# Changing a minibinder against 6-carboxy-5,6,7,8-tetrahydropterin synthase

The target is 6-carboxy-5,6,7,8-tetrahydropterin synthase: MEMITCTRRVQFCAGHRVLRHEGKCAHPHGHNYVALFTATTDALDDVGRVIDFSVLKDKLGGWIEKNWDHGFIYFDEDEDMRNIFTEGAIDRWKAFAMPSNPTAENMAHFLLHEVAPFVLAGSGVKVIEVRLWETENCYATARLESCGLIPVE

The starting binder is: QFSFSGYTEEEAEELLEELKKIAEEDPEFQEPYEIAKEAFEKKNYLKVAVIAIHIFMDYQEKLENQ

Backbone model:
Amino acid sequence: MEMITCTRRVQFCAGHRVLRHEGKCAHPHGHNYVALFTATTDALDDVGRVIDFSVLKDKLGGWIEKNWDHGFIYFDEDEDMRNIFTEGAIDRWKAFAMPSNPTAENMAHFLLHEVAPFVLAGSGVKVIEVRLWETENCYATARLESCGLIPVE
Amino acid sequence: QFSFSGYTEEEAEELLEELKKIAEEDPEFQEPYEIAKEAFEKKNYLKVAVIAIHIFMDYQEKLENQ
């Protein structure tokens, strides 16, 4: 069965800190990220689209603009970072606490499993893959598997 | 791409000097710089690094939009 998809690109920049395995201080980093959202639908709209690309920009890009863009992303169990952002007077700077270390892999997973279903609820459109470029040379991909079609491993 | 350490005084001091230069070039960043300087005075060097990342992102965007 043919699957027709479309992909929307969203750029943003963010700082992040990943807790290391040794528990030593991790250096905060800043990256220019590119997220590629691949979406599908069961039925194309009346003009033959999965969805209007501007709707993907507004919903997915809008969430990123509000929560991540020009902000700092940290693991909610990173006590040092949590203390920084709960001390007050930091309200001028955007921060986002993730339920996992904010690696490119976990960030892509979070966009795929938490953000996209939330912002696209009721649209009839589903994001099935997120590819997140962390640098010009490196990306991570989170992808839905067809659970009804592939009883693998 | 910015990578900092916020756990030593020396590293945070280097960041603060870079932020000072940015604030001297563009008054929009003077208040953020003062907040970073206060964090440094309180020995919260990780907070200095976090603030520096925000300032660098904003400053870089401003330069690209000129």
């Amino acid at each position: 069965m043919e699957m027709i998809t479309c992909t929307r690109r969203v750029q943003f920049c963010a700082g992040h800190r990943v807790l290391r395995h040794e528990g030593k201080c991790a250096h905060p980093h800043g990256h220019n990220y590119v997220a590629l959202f691949t979406a599908t639908t069961d039925a194309l709209d009346d003009v033959g689209r999965v969805i209007d690309f501007s709707v993907l920009k507004d919903k997915l890009g809008g969430w990123i603009e509000k929560n991540w863009d020009h902000g700092f992303i940290y693991f909610d169990e990173d006590e040092d970072m949590r203390n920084i952002f709960t001390e007050g007077a930091i309200d001028r700077w955007k921060a986002f606490a993730m339920p996992s270390n904010p690696t490119a892999e976990n960030m892509a997973h979070f966009l795929l499993h938490e953000v996209a279903p939330f912002v696209l609820a009721g649209s009839g459109v589903k994001v099935i893959e997120v590819r997140l470029w962390e640098t010009e040379n490196c990306y991570a991909t989170a992808r839905l598997e067809s659970c009804g079609l592939i009883p693998v491993e | 791409q910015f990578s900092f350490s916020g756990y030593t005084e020396e590293e945070a001091e280097e960041l603060l000097e870079e932020l000072k230069k940015i604030a001297e070039e563009d008054p929009e960043f003077q208040e953020p710089y003062e907040i970073a300087k206060e964090a440094f005075e309180k020995k919260n060097y990780l907070k200095v690094a976090v603030i520096a990342i925000h300032i660098f992102m904003d400053y870089q965007e401003k330069l690209e939009n000129q």

The structures and binding effects described here may be plausible, but all are computed rather than measured.

## The third helix and target Ile84

What does p.Leu46Met + p.Ile51Arg do in the binder's third helix, where Leu46 nestles among target Arg17, Pro28, Asp80, Met81 and Ile84, and Ile51 rests on target Trp93? Predicted affinity decreases. Arg51 gains a salt bridge to target Asp91, but Met46 keeps only target Pro28 and Met81, and binder Pro32 and Ile35 leave target Trp93. The lost packing probably outweighs the new charge pair.

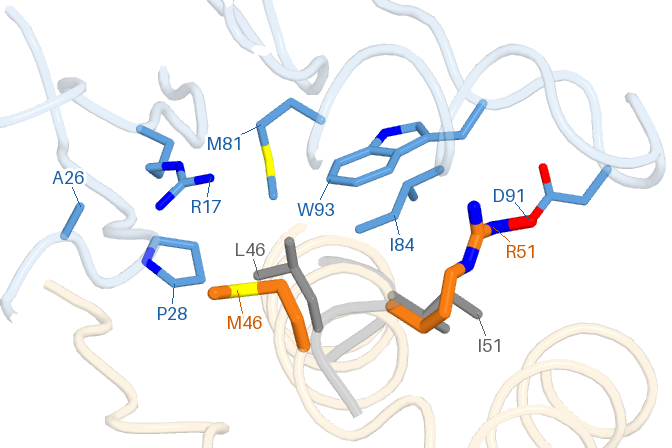
The p.Leu46Met + p.Ile51Arg changes, old side chains gray and new ones orange, with target residues including Arg17, Met81, Asp91 and Trp93 in blue. Only one of the repeated predictions is pictured each time, with dashes for its possible hydrogen bonds; the text follows the consensus of the predictions, so the two can differ.

Binder Lys47 touches target Ile84 and forms a salt bridge with target Glu87, so how does the charge-preserving p.Lys47Arg fare? It is predicted to be deleterious. Arginine still touches Ile84 and hydrogen-bonds to its backbone, apparently a poor exchange for the salt bridge.

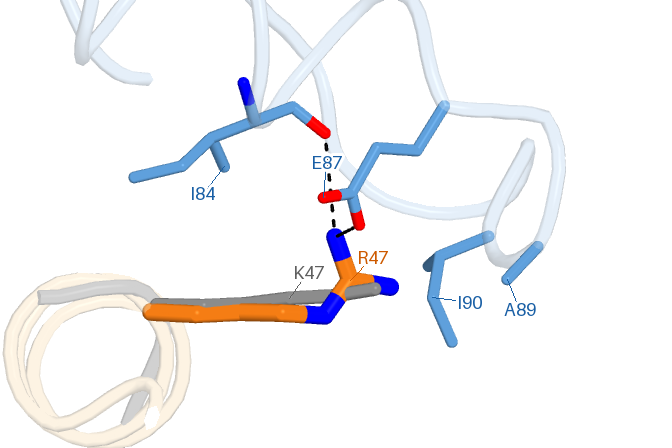
The p.Lys47Arg change beside target Ile84, Glu87 and Ile90.

## The second helix and the N-terminal loop

What about p.Pro32Ala + p.Gln60Arg, given that Pro32, in the second helix, lies against target Trp93 while Gln60 has no lasting contact? The pair is predicted to be neutral and is not kept. Ala32 still reaches Trp93 and Arg60 finds no regular partner, which may explain the indifference.

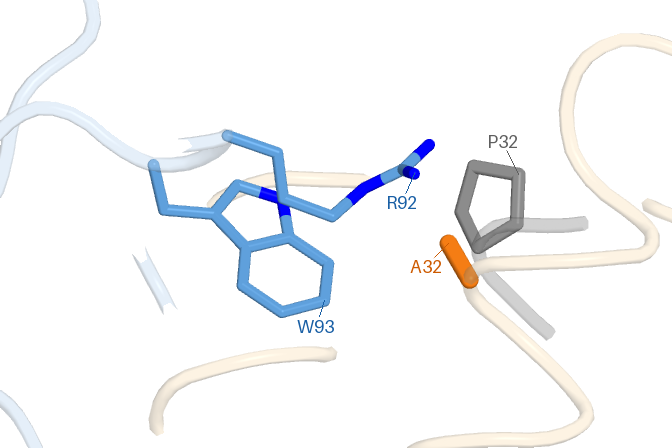
The p.Pro32Ala change beside target Arg92 and Trp93.

In the binder's loop, Ser5 touches and hydrogen-bonds to target His27. What follows from p.Ser5Gly? Predicted affinity hardly moves, so the starting binder remains the current lead. The glycine backbone bonds to target Arg17 instead, perhaps an even trade.

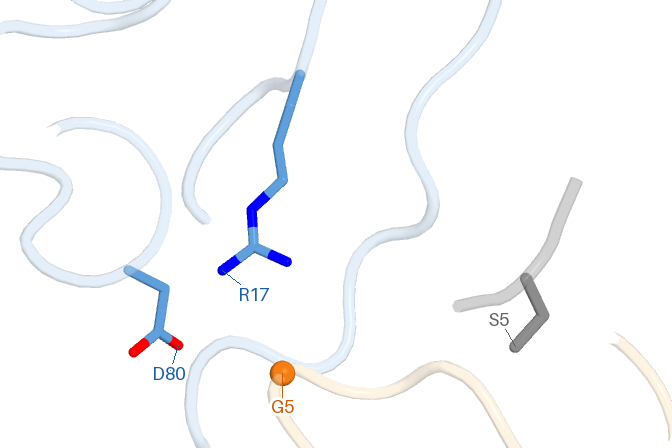
The p.Ser5Gly change near target Arg17 and Asp80, with the old binder laid onto the new pose.

How does p.Pro32Met fare, putting a long side chain where proline meets target Trp93? It is expected to hurt. Methionine keeps that contact, but binder Ile35 shifts from target Trp93 to Ile90, and binder His54 loses its hydrogen bond to the target Lys94 backbone. Unlike alanine, methionine may crowd its neighbours.

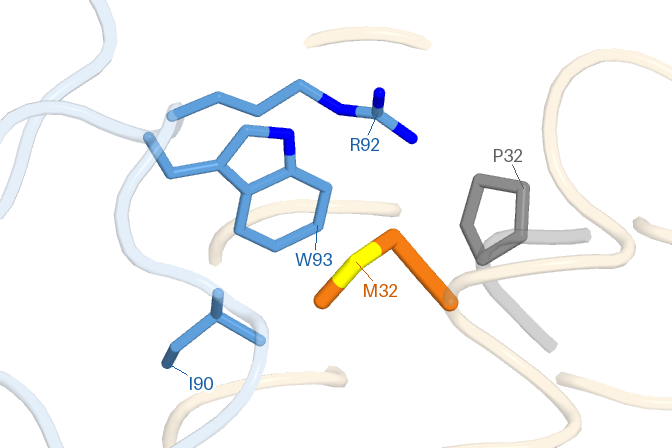
The p.Pro32Met change among target Ile90, Arg92 and Trp93.

What happens with p.Ser5Gly + p.Tyr7Val, which replaces both the serine bonded to target His27 and the ring lying on target Cys25 and His27? Predicted affinity increases, and this variant becomes the current lead. Gly5 grazes target Ala26, while Val7 settles against target Pro28. Since glycine alone appears neutral, the compact, nonpolar valine probably supplies the gain, though it may need glycine's flexibility.

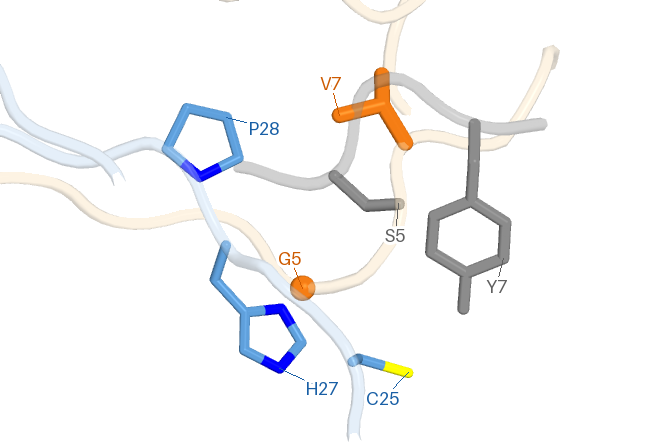
The p.Ser5Gly + p.Tyr7Val changes beside target Cys25, His27 and Pro28.

## Around target His70

Binder Gln1 has no stable partner, and Glu61 hydrogen-bonds to target His70. Does p.Gln1Asn + p.Glu61Tyr matter? It is predicted to be neutral, and the current lead stays. Asn1 remains free, and Tyr61 leans on His70, so ring packing may substitute for the hydrogen bond.

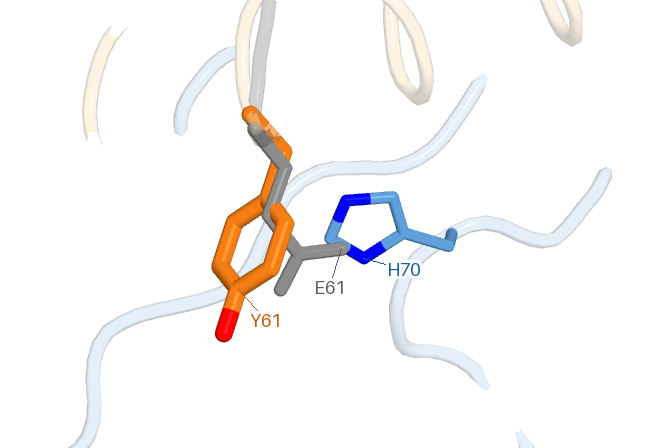
The p.Glu61Tyr change beside target His70.

What of p.Met57Ser + p.Asp58Leu, where Met57 spans target Cys13, Ala14 and His70, and Asp58 only brushes that histidine? The pair is expected to reduce affinity sharply, and the binder can no longer be placed reliably. Losing methionine's nonpolar reach is a plausible cause, but neither change is tested alone.

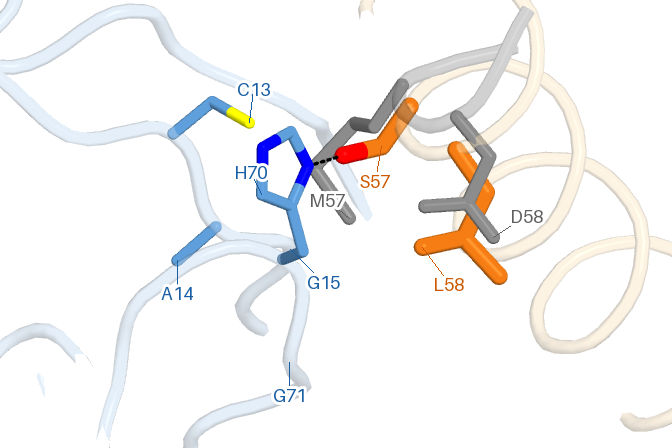
The p.Met57Ser + p.Asp58Leu changes near target Cys13, Ala14 and His70.

## The loop and the helical face

Binder Gly5 skims target Ala26, while Leu46 sits among target Arg17, Pro28, Asp80, Met81 and Ile84. What does enlarging both with p.Gly5Leu + p.Leu46Phe do? By the model, this variant is far less likely to bind, and no trustworthy arrangement emerges. Either site may lack the room.

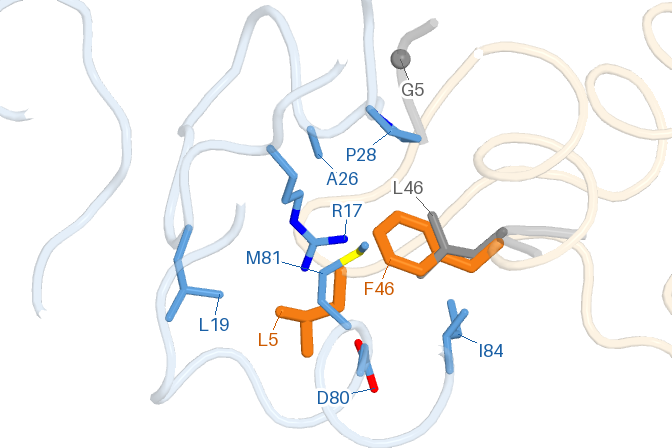
The p.Gly5Leu + p.Leu46Phe changes near target Arg17, Ala26, Pro28 and Met81.

And p.Gly5Ala, which adds just a methyl group to the glycine near target Ala26? Predicted affinity decreases. Ala5 makes only a glancing contact with target His27, which does not explain the result. The Val7-containing loop might need a backbone shape that glycine adopts more easily.

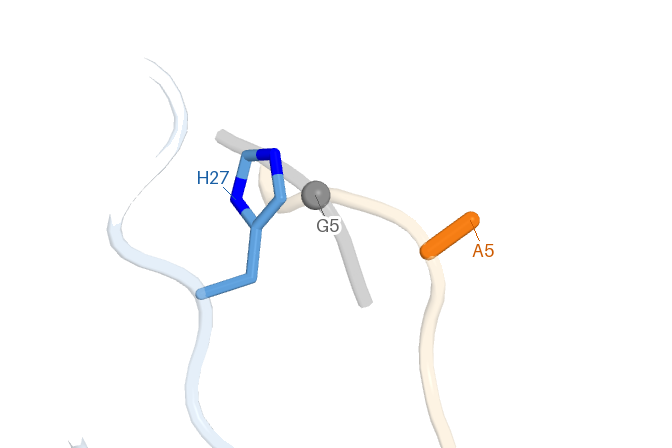
The p.Gly5Ala change beside target His27.

How does p.Gly5Ser + p.Ile51Phe compare with the current lead, whose Gly5 lies near target Ala26 and whose Ile51 touches target Ile90 and Trp93? It is predicted to be strongly deleterious. The Ser5 backbone bonds to target Arg17, and Phe51 keeps both partners. However, binder Glu31, Ile35 and His54 lose their links to target Arg92, Trp93 and Lys94, respectively. The larger ring may displace its neighbours, though serine could share the blame.

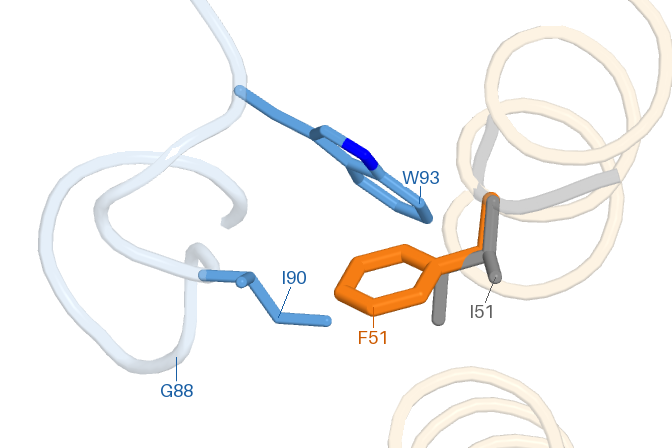
The p.Ile51Phe change beside target Gly88, Ile90 and Trp93.

Binder Lys47 now touches only target Ile84, and Met57 still spans target Cys13, Ala14 and His70. What comes of p.Lys47Ile + p.Met57Leu? It is expected to reduce affinity. Ile47 retains its partner, but Leu57 misses target His70, and binder His54 loses target Phe85 and Lys94. Leucine's shorter reach may contribute, although the changes are not separated.

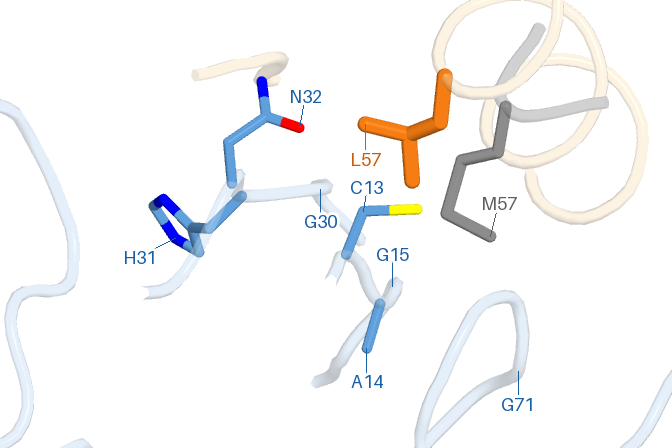
The p.Met57Leu change near target Cys13, Ala14 and Gly71.

What does p.Gln1Leu + p.Val50Leu do, with Gln1 unengaged and Val50 seated against target Phe72, Met81 and Phe85? Predicted affinity decreases steeply. Leu1 stays free and Leu50 adds target Pro28 and Ile84, yet binder Pro32, Leu46 and Ile51 lose target Trp93, Arg17 and Ile90, respectively. A larger central residue may gain contacts for itself while wedging the surrounding surfaces apart.

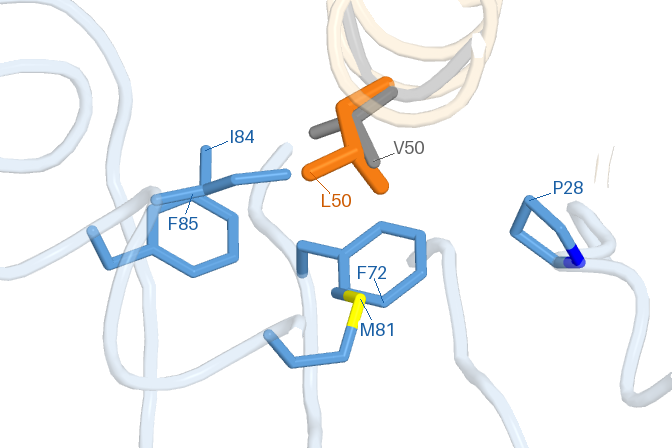
The p.Val50Leu change among target Pro28, Phe72, Met81, Ile84 and Phe85.

What if p.Leu46Ser puts a small polar group in leucine's place among target Arg17, Pro28, Asp80, Met81 and Ile84? This is expected to hurt badly. Serine scarcely reaches Met81 and Ile84, probably leaving a gap that a new contact between binder Ala49 and target Pro28 cannot offset.

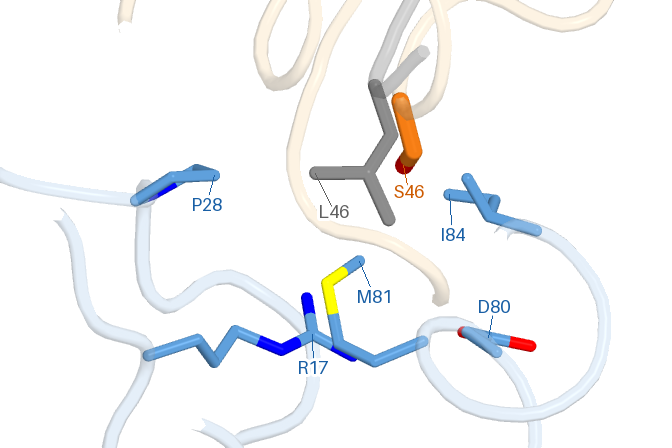
The p.Leu46Ser change among target Arg17, Pro28, Asp80, Met81 and Ile84.

Binder Ile53 presses against target Pro28, His29 and Phe72, while Glu61 bonds to target His70. How does p.Ile53Arg + p.Glu61Asp fare? The model finds binding much less likely and yields no dependable complex. Burying a charge in a largely nonpolar site is a likely cost, though the shorter aspartate may also matter.

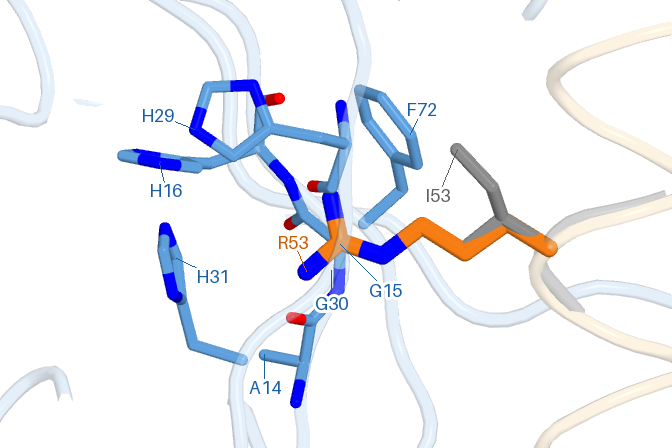
The p.Ile53Arg change near target His29 and Phe72, with the variant laid onto the earlier design's pose.

What about p.Leu46Gln, which offers a longer polar side chain to leucine's partners, target Arg17, Pro28, Asp80, Met81 and Ile84? It is predicted to be deleterious. Glutamine hydrogen-bonds to Arg17 and Asp80 but gives up Pro28 and Ile84. Together with the other replacements here, this suggests that the site prefers leucine's branched, nonpolar shape.

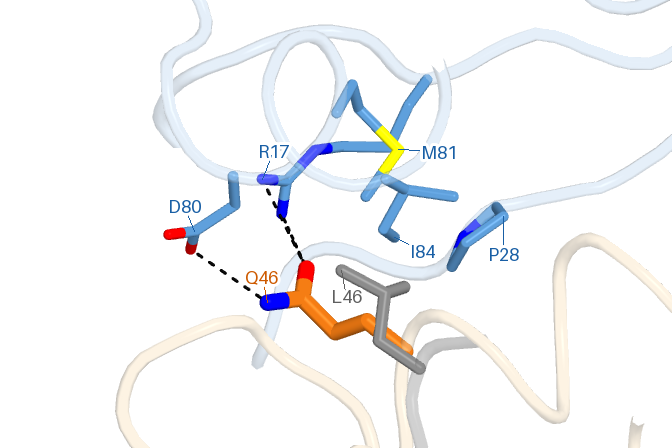
The p.Leu46Gln change among target Arg17, Pro28, Asp80, Met81 and Ile84.

## Around target Trp93

The backbone of binder Gly6 bonds to target His27, and Pro32 rests on target Arg92 and Trp93. What results from p.Gly6Gln + p.Pro32Ile? Predicted affinity decreases greatly, and the binder's placement becomes uncertain. Bulk at position 32 may again interfere, or the loop may need its glycine.

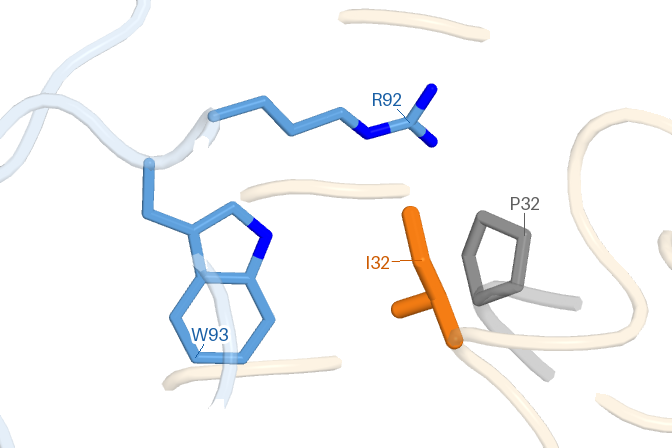
The p.Pro32Ile change beside target Arg92 and Trp93.

Binder His54 lies among target Gly71, Phe72, Phe85 and Trp93 and hydrogen-bonds to the target Lys94 backbone. What does p.His54Leu do? It is expected to enhance affinity, and the variant becomes the current lead. Leucine keeps target Gly71, Phe85 and Trp93 but gives up Phe72 and the hydrogen bond. The contacts alone do not explain the gain, but burying leucine among aromatic rings may cost less than stripping water from a polar histidine.

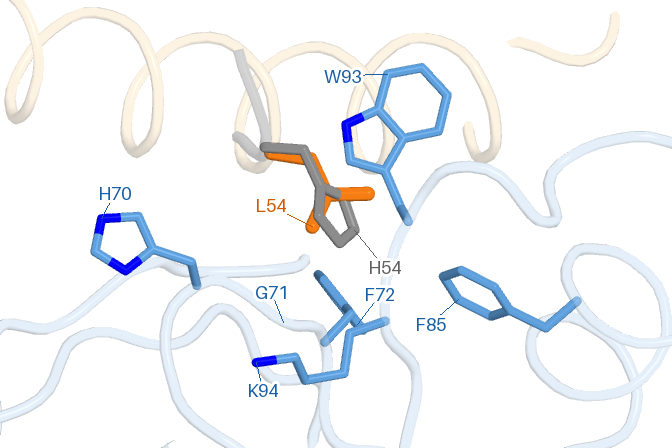
The p.His54Leu change among target Gly71, Phe72, Phe85, Trp93 and Lys94.

## The whole interface

The best design carries p.Ser5Gly + p.Tyr7Val + p.His54Leu and, by the model, is far more likely to bind than the starting binder.

Its sequence is: QFSFGGVTEEEAEELLEELKKIAEEDPEFQEPYEIAKEAFEKKNYLKVAVIAILIFMDYQEKLENQ

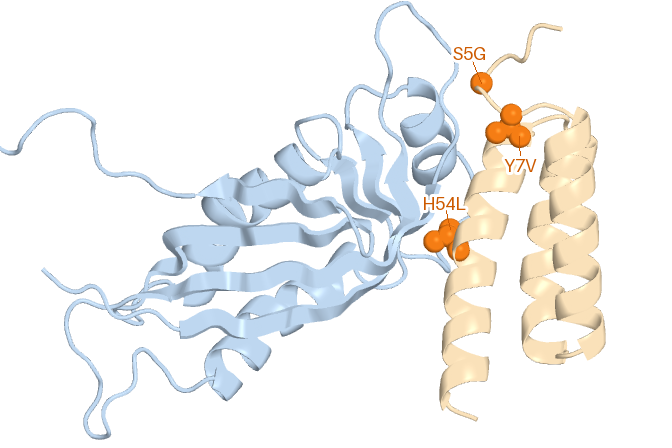
The final complex, with the target pale blue, the binder pale orange and the side chains that differ from the start as orange spheres.

The predictions favor a closely fitted nonpolar face on the binder's third helix. Leu46 sits by target Pro28, Met81 and Ile84, the small Val50 by target Phe72 and Phe85, and Ile51 by target Ile90 and Trp93. Ile53 meets target Pro28 and His29, Leu54 meets target Phe85 and Trp93, and the long Met57 stretches from target Cys13 to His70.

Around that face, they favor a binder loop with glycines at 5 and 6 and valine at 7, and a small residue such as proline or alanine at 32. Binder positions 1, 60 and 61 appear more tolerant. They argue against extra bulk at binder positions 5, 32, 50 and 51, polar residues at 46, a charge at 53 and shorter side chains at 57, although the evidence for 50, 51, 53 and 57 comes only from paired changes. In these models, a new hydrogen bond or salt bridge does not repay the loss of well-fitted packing.